Designing a minibinder against Csm2

Target, the bacterial CRISPR system Cms protein Csm2: MNEVKERLEKLKKLSELKEEDFAIPKRGIAYKIAYDFSQGKRKITISQLRKIFSEILSTCEEAERDLVQARRKKVLIYPKIYYATGRGLIPLEFSKILETILDKVEDKEDFEKLKDFMMALVAYFTAFEKGEERYERF

Starting design, a 67-residue minibinder: MSDKIKNEDEFVEEYEKVMKLAKEKGFSFEERAEIAAELLDVASKGGNVSKKSEELLKKIEKKLGKN

Predicted starting complex, target first:
């Protein structure tokens, strides 16, 4: 997880992140985040994150039409992250990662990358959660 | 919390001013989360967001010793 945080902190803009850096299984940042937070005591389910992920994706879609409005909608996501953290719905470390990612989003290309990143994250969380469901059938 | 932010434009403007200063002054994630919670609480209850923002800005400045 420290490697993930360092890689994200070094970015000036999220658009600098290449697809092979976030989408590749096992080595990609989105895979590592979803894997780490699908295990053990810090486990997060997609259900717990659904509202925040939906808001981020909606904001990215708005940026395709209206960048100024998308930037404003992004600001409204931060309090929701802090609120969910304070209620114990998401772990503090995950919230810090989300904040770092959002801080790197300014221009249309950044929102495009954010959309791709969030889609990869959702896909990996879903895959890891579905694997656990198969074990729980027993 | 079932409350909604009554004036989102005002909240966004004040939030950005407060959080920008807090980041510039080196406030931690936890400190920034508390500041955001105070501002959100006022906004969600229909309180005076601008007044709360001014109070927070003064507190942030005092932490760095600027008078």
């Amino acid at each position: 997880m420290n490697e993930v945080k360092e890689r994200l902190e070094k970015l000036k803009k999220l658009s600098e992140l290449k697809e092979e850096d976030f989408a590749i299984p096992k080595r990609g940042i989105a895979y590592k985040i979803a894997y780490d937070f699908s295990q053990g005591k810090r486990k997060i389910t997609i259900s717990q994150l659904r509202k925040i992920f939906s808001e981020i994706l909606s904001t990215c879609e708005e940026a395709e039409r209206d960048l100024v409005q998308a930037r404003r909608k992004k600001v409204l996501i931060y309090p929701k992250i802090y609120y969910a953290t304070g209620r114990g719905l998401i772990p503090l470390e995950f919230s810090k990662i989300l904040e770092t990612i959002l801080d790197k989003v300014e221009d249309k290309e950044d929102f495009e990358k954010l959309k791709d990143f969030m889609m990869a994250l959702v896909a990996y969380f879903t895959a890891f959660e579905k694997g656990e469901e198969r074990y729980e059938r027993f | 919390m079932s409350d909604k932010i009554k004036n989102e434009d005002e909240f966004v403007e004040e939030y950005e001013k407060v959080m920008k200063l807090a980041k510039e002054k080196g406030f931690s994630f936890e400190e920034r989360a508390e500041i955001a919670a105070e501002l959100l609480d006022v906004a969600s209850k229909g309180g005076n967001v601008s007044k709360k923002s001014e109070e927070l800005l003064k507190k942030i400045e005092k932490k760095l010793g600027k008078n």

The target site was a helical surface running from Arg72 to Asp103. It combined nonpolar and aromatic residues, including Val75, Leu76, Tyr78, Pro79, Tyr82, Tyr83 and Leu92, with charged ones such as Arg72, Lys96, Glu99 and Asp103.

Every structure and outcome here was computed, and no affinity was measured. Each candidate carried changes to the binder and was compared with the template, the best design up to that point.

Candidate 1. Changing glutamate 8 to proline, valine 12 to glutamine, phenylalanine 29 to glutamate and arginine 32 to tyrosine was a predicted setback. Neither this candidate nor the starting design could be placed reliably on the target, so contacts offered no explanation. Proline can disrupt a helix, which may have mattered in the binder's first one.

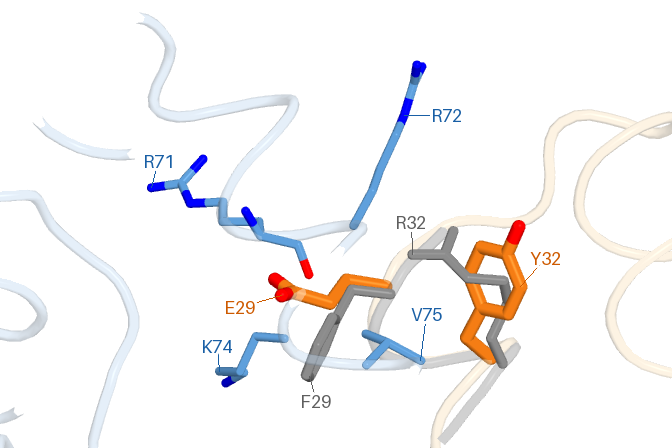
Phenylalanine 29 to glutamate and arginine 32 to tyrosine near target Arg71, Arg72, Lys74 and Val75, with the old binder overlaid on the new pose (old side chains gray, new orange, target blue). Here and below, any dashes link polar atoms that lie close in one sampled model; the text follows the consensus of the predictions, so the two can differ.

Candidate 2. After changing phenylalanine 29 to aspartate, predicted affinity decreased. The binder's placement was still uncertain, so the cause was unclear, but this lone change suggested that a small acid was a poor substitute for the ring.

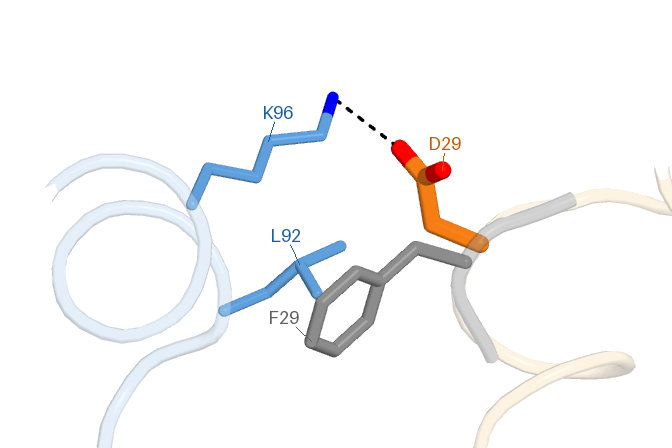
Phenylalanine 29 to aspartate near target Leu92 and Lys96, with the old binder overlaid on the new pose.

Candidate 3. With methionine 1 to isoleucine and serine 2 to threonine, computed affinity turned out higher. A credible binding pose emerged, with the binder's Ile1 against target Tyr83 and its Thr2 against target Pro79 and Lys80. Both new side chains branch near the backbone and may have steadied the terminal loop, though their effects could not be separated. This became the template.

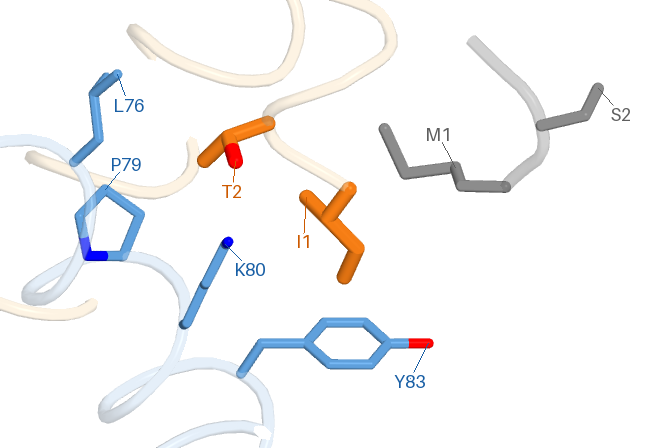
Methionine 1 to isoleucine and serine 2 to threonine near target Leu76, Pro79, Lys80 and Tyr83, with the old binder overlaid on the new pose.

Candidate 4. Changing methionine 19 to arginine gave a large predicted gain. In the binder's first helix, methionine had rested against target Tyr82. Arginine instead lay along target Tyr78 and formed a salt bridge, a pairing of opposite charges, with target Asp103. That pairing probably outweighed both the nearby positive charge of target Lys74 and a lost contact between binder Glu16 and target Val75. The change was carried forward.

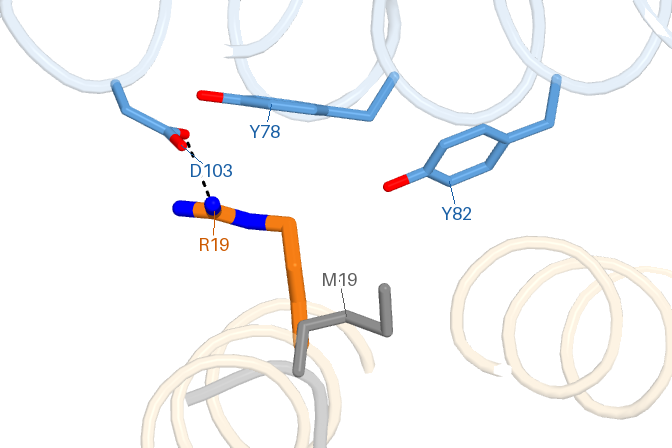
Methionine 19 to arginine, with target Tyr78, Tyr82 and Asp103.

Candidate 5. With phenylalanine 11 to tryptophan and glutamate 30 to aspartate, the binder was expected to hold the target about as before. The larger ring met the same target residues, Leu76 and Pro79, while the shorter acid gave up a marginal contact with target Leu92. Binder Tyr15 also lost touch with target Pro79. Extra bulk apparently bought little, and the template stayed.

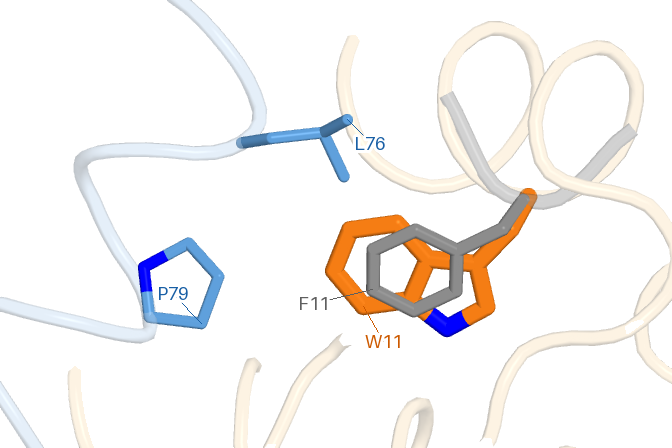
Phenylalanine 11 to tryptophan, with target Leu76 and Pro79.

Candidate 6. Changing glutamate 8 to aspartate, lysine 23 to methionine, arginine 32 to glutamate and alanine 36 to threonine was a major predicted setback. Binder positions 23 and 32 lost their salt bridges to target Asp103 and Glu99, respectively. The new glutamate hydrogen-bonded to target Tyr82 but placed a negative charge beside target Glu99. Binder Asp9 also loosened its hold on target Arg72. Poorer charge matching plausibly outweighed the gains, which included a bridge from binder Arg19 to target Glu99.

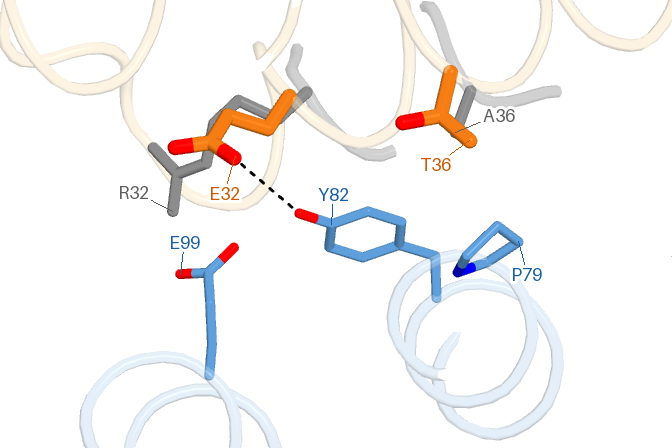
Arginine 32 to glutamate and alanine 36 to threonine, with target Pro79, Tyr82 and Glu99.

Candidate 7. Following isoleucine 1 to valine, tyrosine 15 to glutamate, glutamate 16 to methionine and arginine 32 to leucine, predicted affinity fell sharply. The model no longer settled on a pose. Binder Tyr15 had covered target Val75, Tyr78 and Pro79, a largely nonpolar patch ill suited to an acid, and leucine could not replace the salt bridge to target Glu99. Either loss may have contributed.

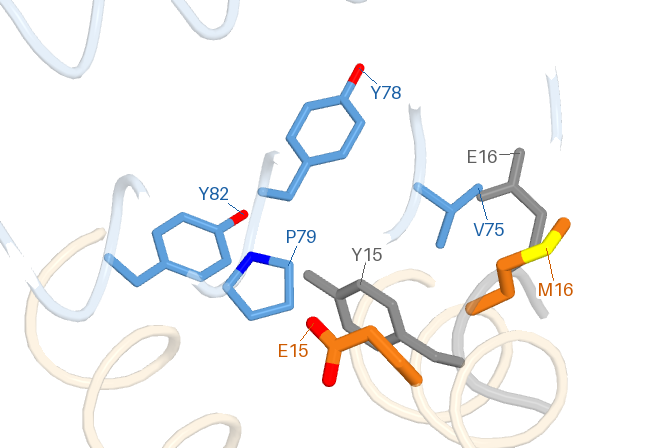
Tyrosine 15 to glutamate and glutamate 16 to methionine, with target Val75, Tyr78, Pro79 and Tyr82.

Candidate 8. After changing alanine 37 to glycine, computed affinity turned out essentially unchanged. Neither residue made a lasting contact with the target from this spot in the binder's second helix. Binder Phe29 lost contact with target Thr85 at little apparent cost, and the template was retained.

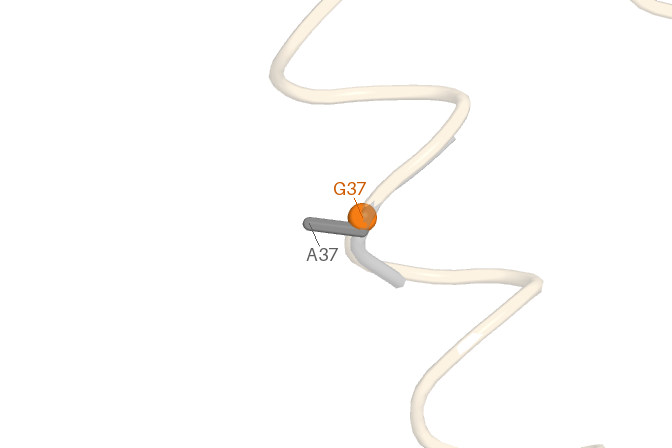
Alanine 37 to glycine, with no target residue close enough to draw.

Candidate 9. Changing glutamate 8 to glutamine, aspartate 9 to asparagine, phenylalanine 29 to arginine and glutamate 30 to phenylalanine brought a large predicted loss. No dependable pose remained. Binder Asp9 had formed a salt bridge with target Arg72, which neutral asparagine could not do. Binder Phe29 had nestled among target Tyr82, Thr85, Leu92, Ser95, Lys96 and Glu99, where a charged replacement probably fitted poorly.

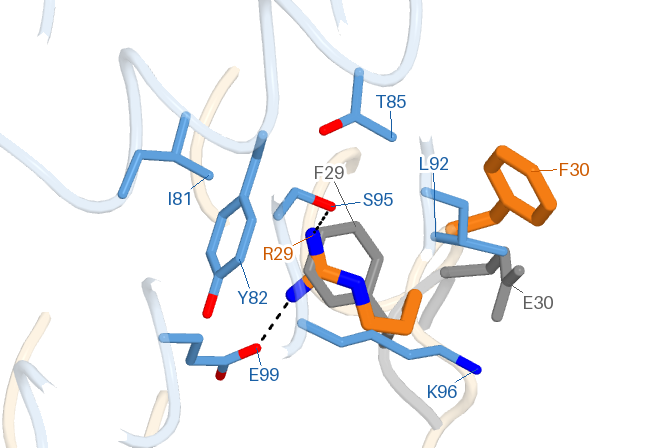
Phenylalanine 29 to arginine and glutamate 30 to phenylalanine, with target Ile81, Tyr82, Leu92 and Lys96.

Candidate 10. With aspartate 9 to glutamate, arginine 19 to glutamine, arginine 32 to glutamine and alanine 33 to serine, the binder was expected to bind far less avidly. Its position on the target became uncertain. The binder's two arginines had paired with target Asp103 and Glu99. Glutamine is polar but uncharged, so losing those bridges was a likely contributor.

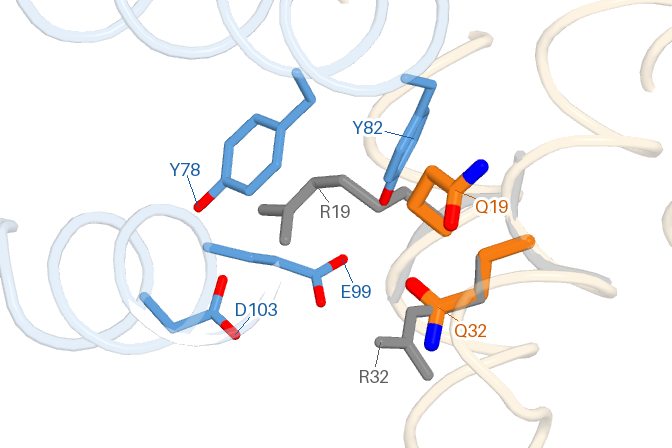
Arginines 19 and 32 to glutamine near target Tyr78, Tyr82, Glu99 and Asp103, with the candidate overlaid on the template's pose.

Candidate 11. Changing aspartate 9 to threonine and phenylalanine 29 to leucine was a predicted setback. Threonine only grazed target Arg72, where aspartate had supplied a salt bridge and a backbone hydrogen bond. Leucine kept much of the ring's packing but missed target Thr85 and Glu99, and binder Phe11 slipped off target Pro79. Lost charge and reduced coverage may both have counted.

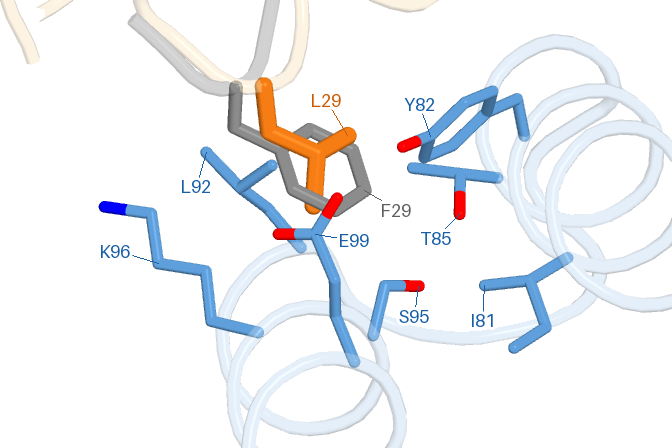
Phenylalanine 29 to leucine, with target Tyr82, Thr85, Leu92, Lys96 and Glu99.

Candidate 12. Following glutamate 16 to leucine and alanine 33 to tryptophan, modelled affinity dropped steeply. The binder could no longer be placed with confidence. Its Glu16 had only brushed target Val75, but its Ala33 had sat directly against target Tyr82. Tryptophan may have been too bulky for that space, although it was not tested alone.

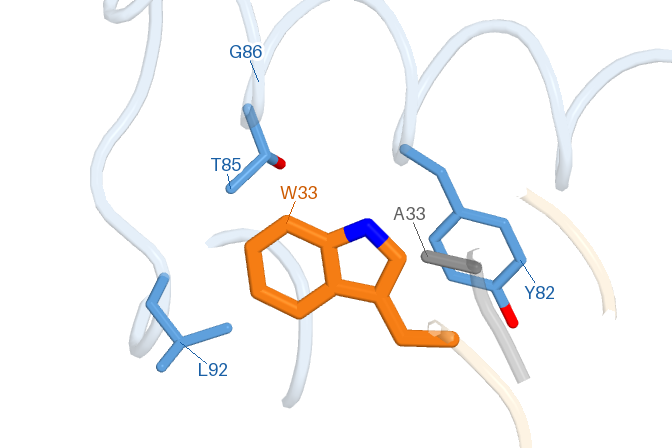
Alanine 33 to tryptophan, with target Tyr82, Thr85, Gly86 and Leu92.

Candidate 13. With threonine 2 to serine, aspartate 9 to glutamate, arginine 19 to methionine and phenylalanine 29 to lysine, computed affinity turned out much lower. No clear pose was found. The candidate undid the helpful arginine that had bridged to target Asp103 and traded a well-packed ring for a positive charge near target Lys96, both plausible penalties.

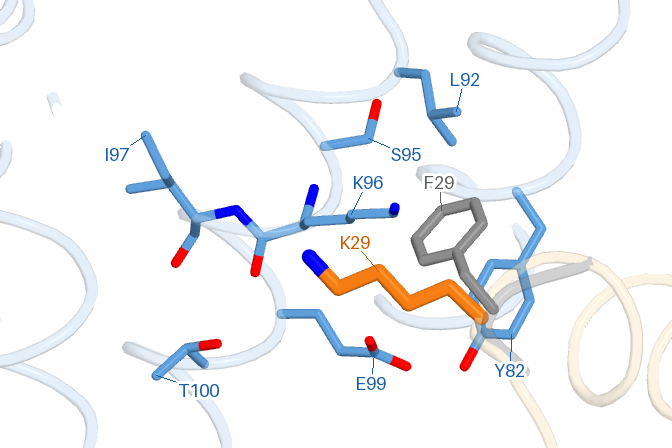
Phenylalanine 29 to lysine near target Tyr82, Leu92, Lys96 and Glu99, with the candidate overlaid on the template's pose.

Candidate 14. Changing isoleucine 1 to glutamine, tyrosine 15 to phenylalanine, arginine 32 to lysine and alanine 36 to serine gave a predicted gain. Glutamine added a hydrogen bond to target Tyr83, though it left target Pro79. Phenylalanine kept the old ring's contacts and also reached target Tyr82. Lysine preserved the bridge to target Glu99 while leaning on target Tyr82, which serine touched as alanine had. Binder Arg19 gained a hydrogen bond to target Tyr82 and a bridge to target Glu99, and no longer lay close to target Lys74. A closer fit around that tyrosine probably helped, but no single change could be credited. All four entered the template.

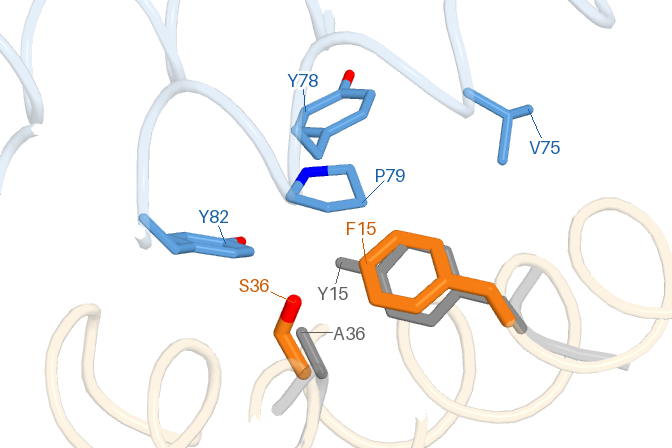
Tyrosine 15 to phenylalanine and alanine 36 to serine, with target Val75, Tyr78, Pro79 and Tyr82.

Candidate 15. With valine 12 to isoleucine and lysine 58 to glutamate, the binder was expected to bind much as before. Isoleucine met target Arg72, Val75 and Leu76, just as valine had. Position 58, in the binder's third helix, made no stable target contact with either charge. Neither change was kept.

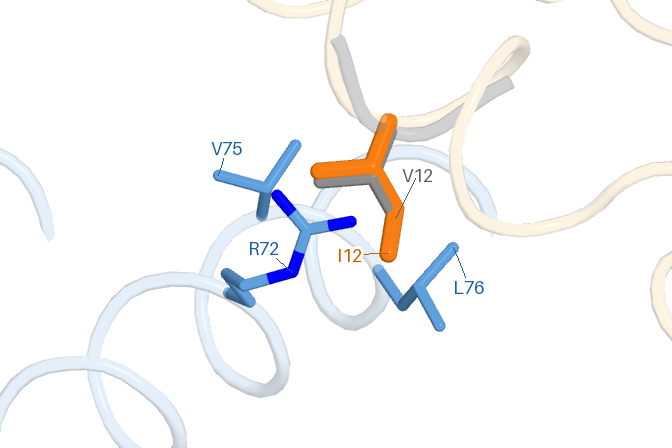
Valine 12 to isoleucine, with target Arg72, Val75 and Leu76.

Candidate 16. Changing glutamate 8 to lysine, phenylalanine 15 to tryptophan, lysine 23 to serine and phenylalanine 29 to isoleucine was a severe predicted setback. The new lysine left target Leu76, and serine lost the bridge to target Asp103. Tryptophan hydrogen-bonded to the backbone of target Val75 but left target Tyr78, while isoleucine missed target Ile81, Thr85 and Glu99. Binder Arg19 also lost its links to target Tyr82 and Glu99. The damage was probably cumulative.

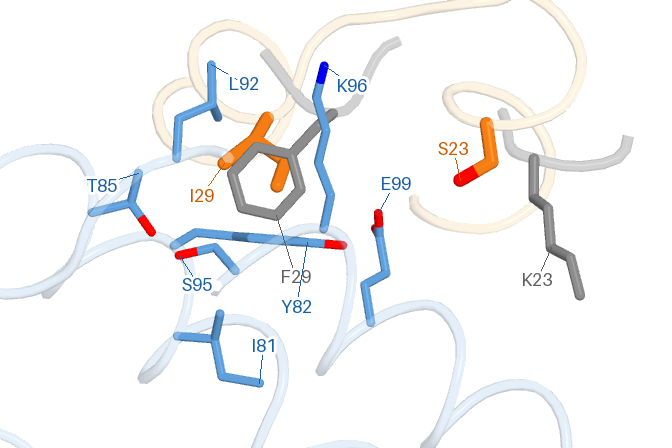
Phenylalanine 29 to isoleucine and lysine 23 to serine, with target Ile81, Tyr82, Thr85, Leu92 and Glu99.

Candidate 14 was the best overall, with a confidently modelled interface and far stronger predicted binding than the starting design.

Final design: QTDKIKNEDEFVEEFEKVRKLAKEKGFSFEEKAEISAELLDVASKGGNVSKKSEELLKKIEKKLGKN

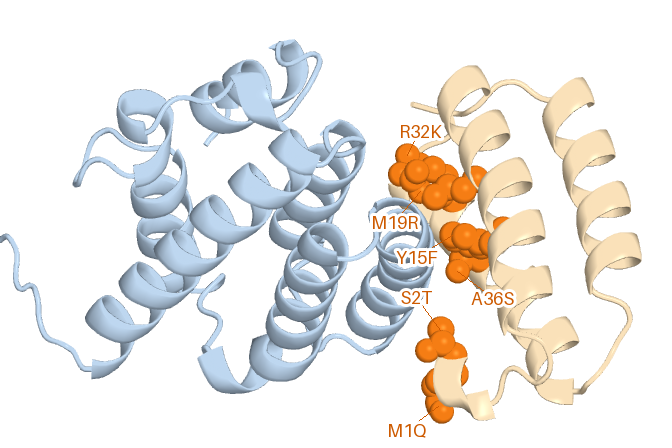
The final complex, with the target pale blue, the binder pale orange and side chains that differ from the start as orange spheres.

For this target, the predictions favored nonpolar packing flanked by matched charges. In the binder, that meant phenylalanine at 15 across target Val75, Tyr78, Pro79 and Tyr82, and at 29 between target Tyr82 and Leu92. Nonpolar residues at binder positions 11 and 12 covered target Leu76 and tolerated some extra bulk. Small residues at binder positions 33 and 36 accommodated target Tyr82, while binder Gln1 and Thr2 met target Tyr83 and Lys80.

The predictions also favored positive side chains at binder positions 19, 23 and 32, facing target Glu99 and Asp103, and aspartate at 9, facing target Arg72. Arginine 19 had the clearest support, since most other changes came in groups. With that caveat, the predictions argued against neutralizing or reversing these charges, replacing the ring at 29 with a charged or smaller side chain, putting an acid at 15, or crowding position 33.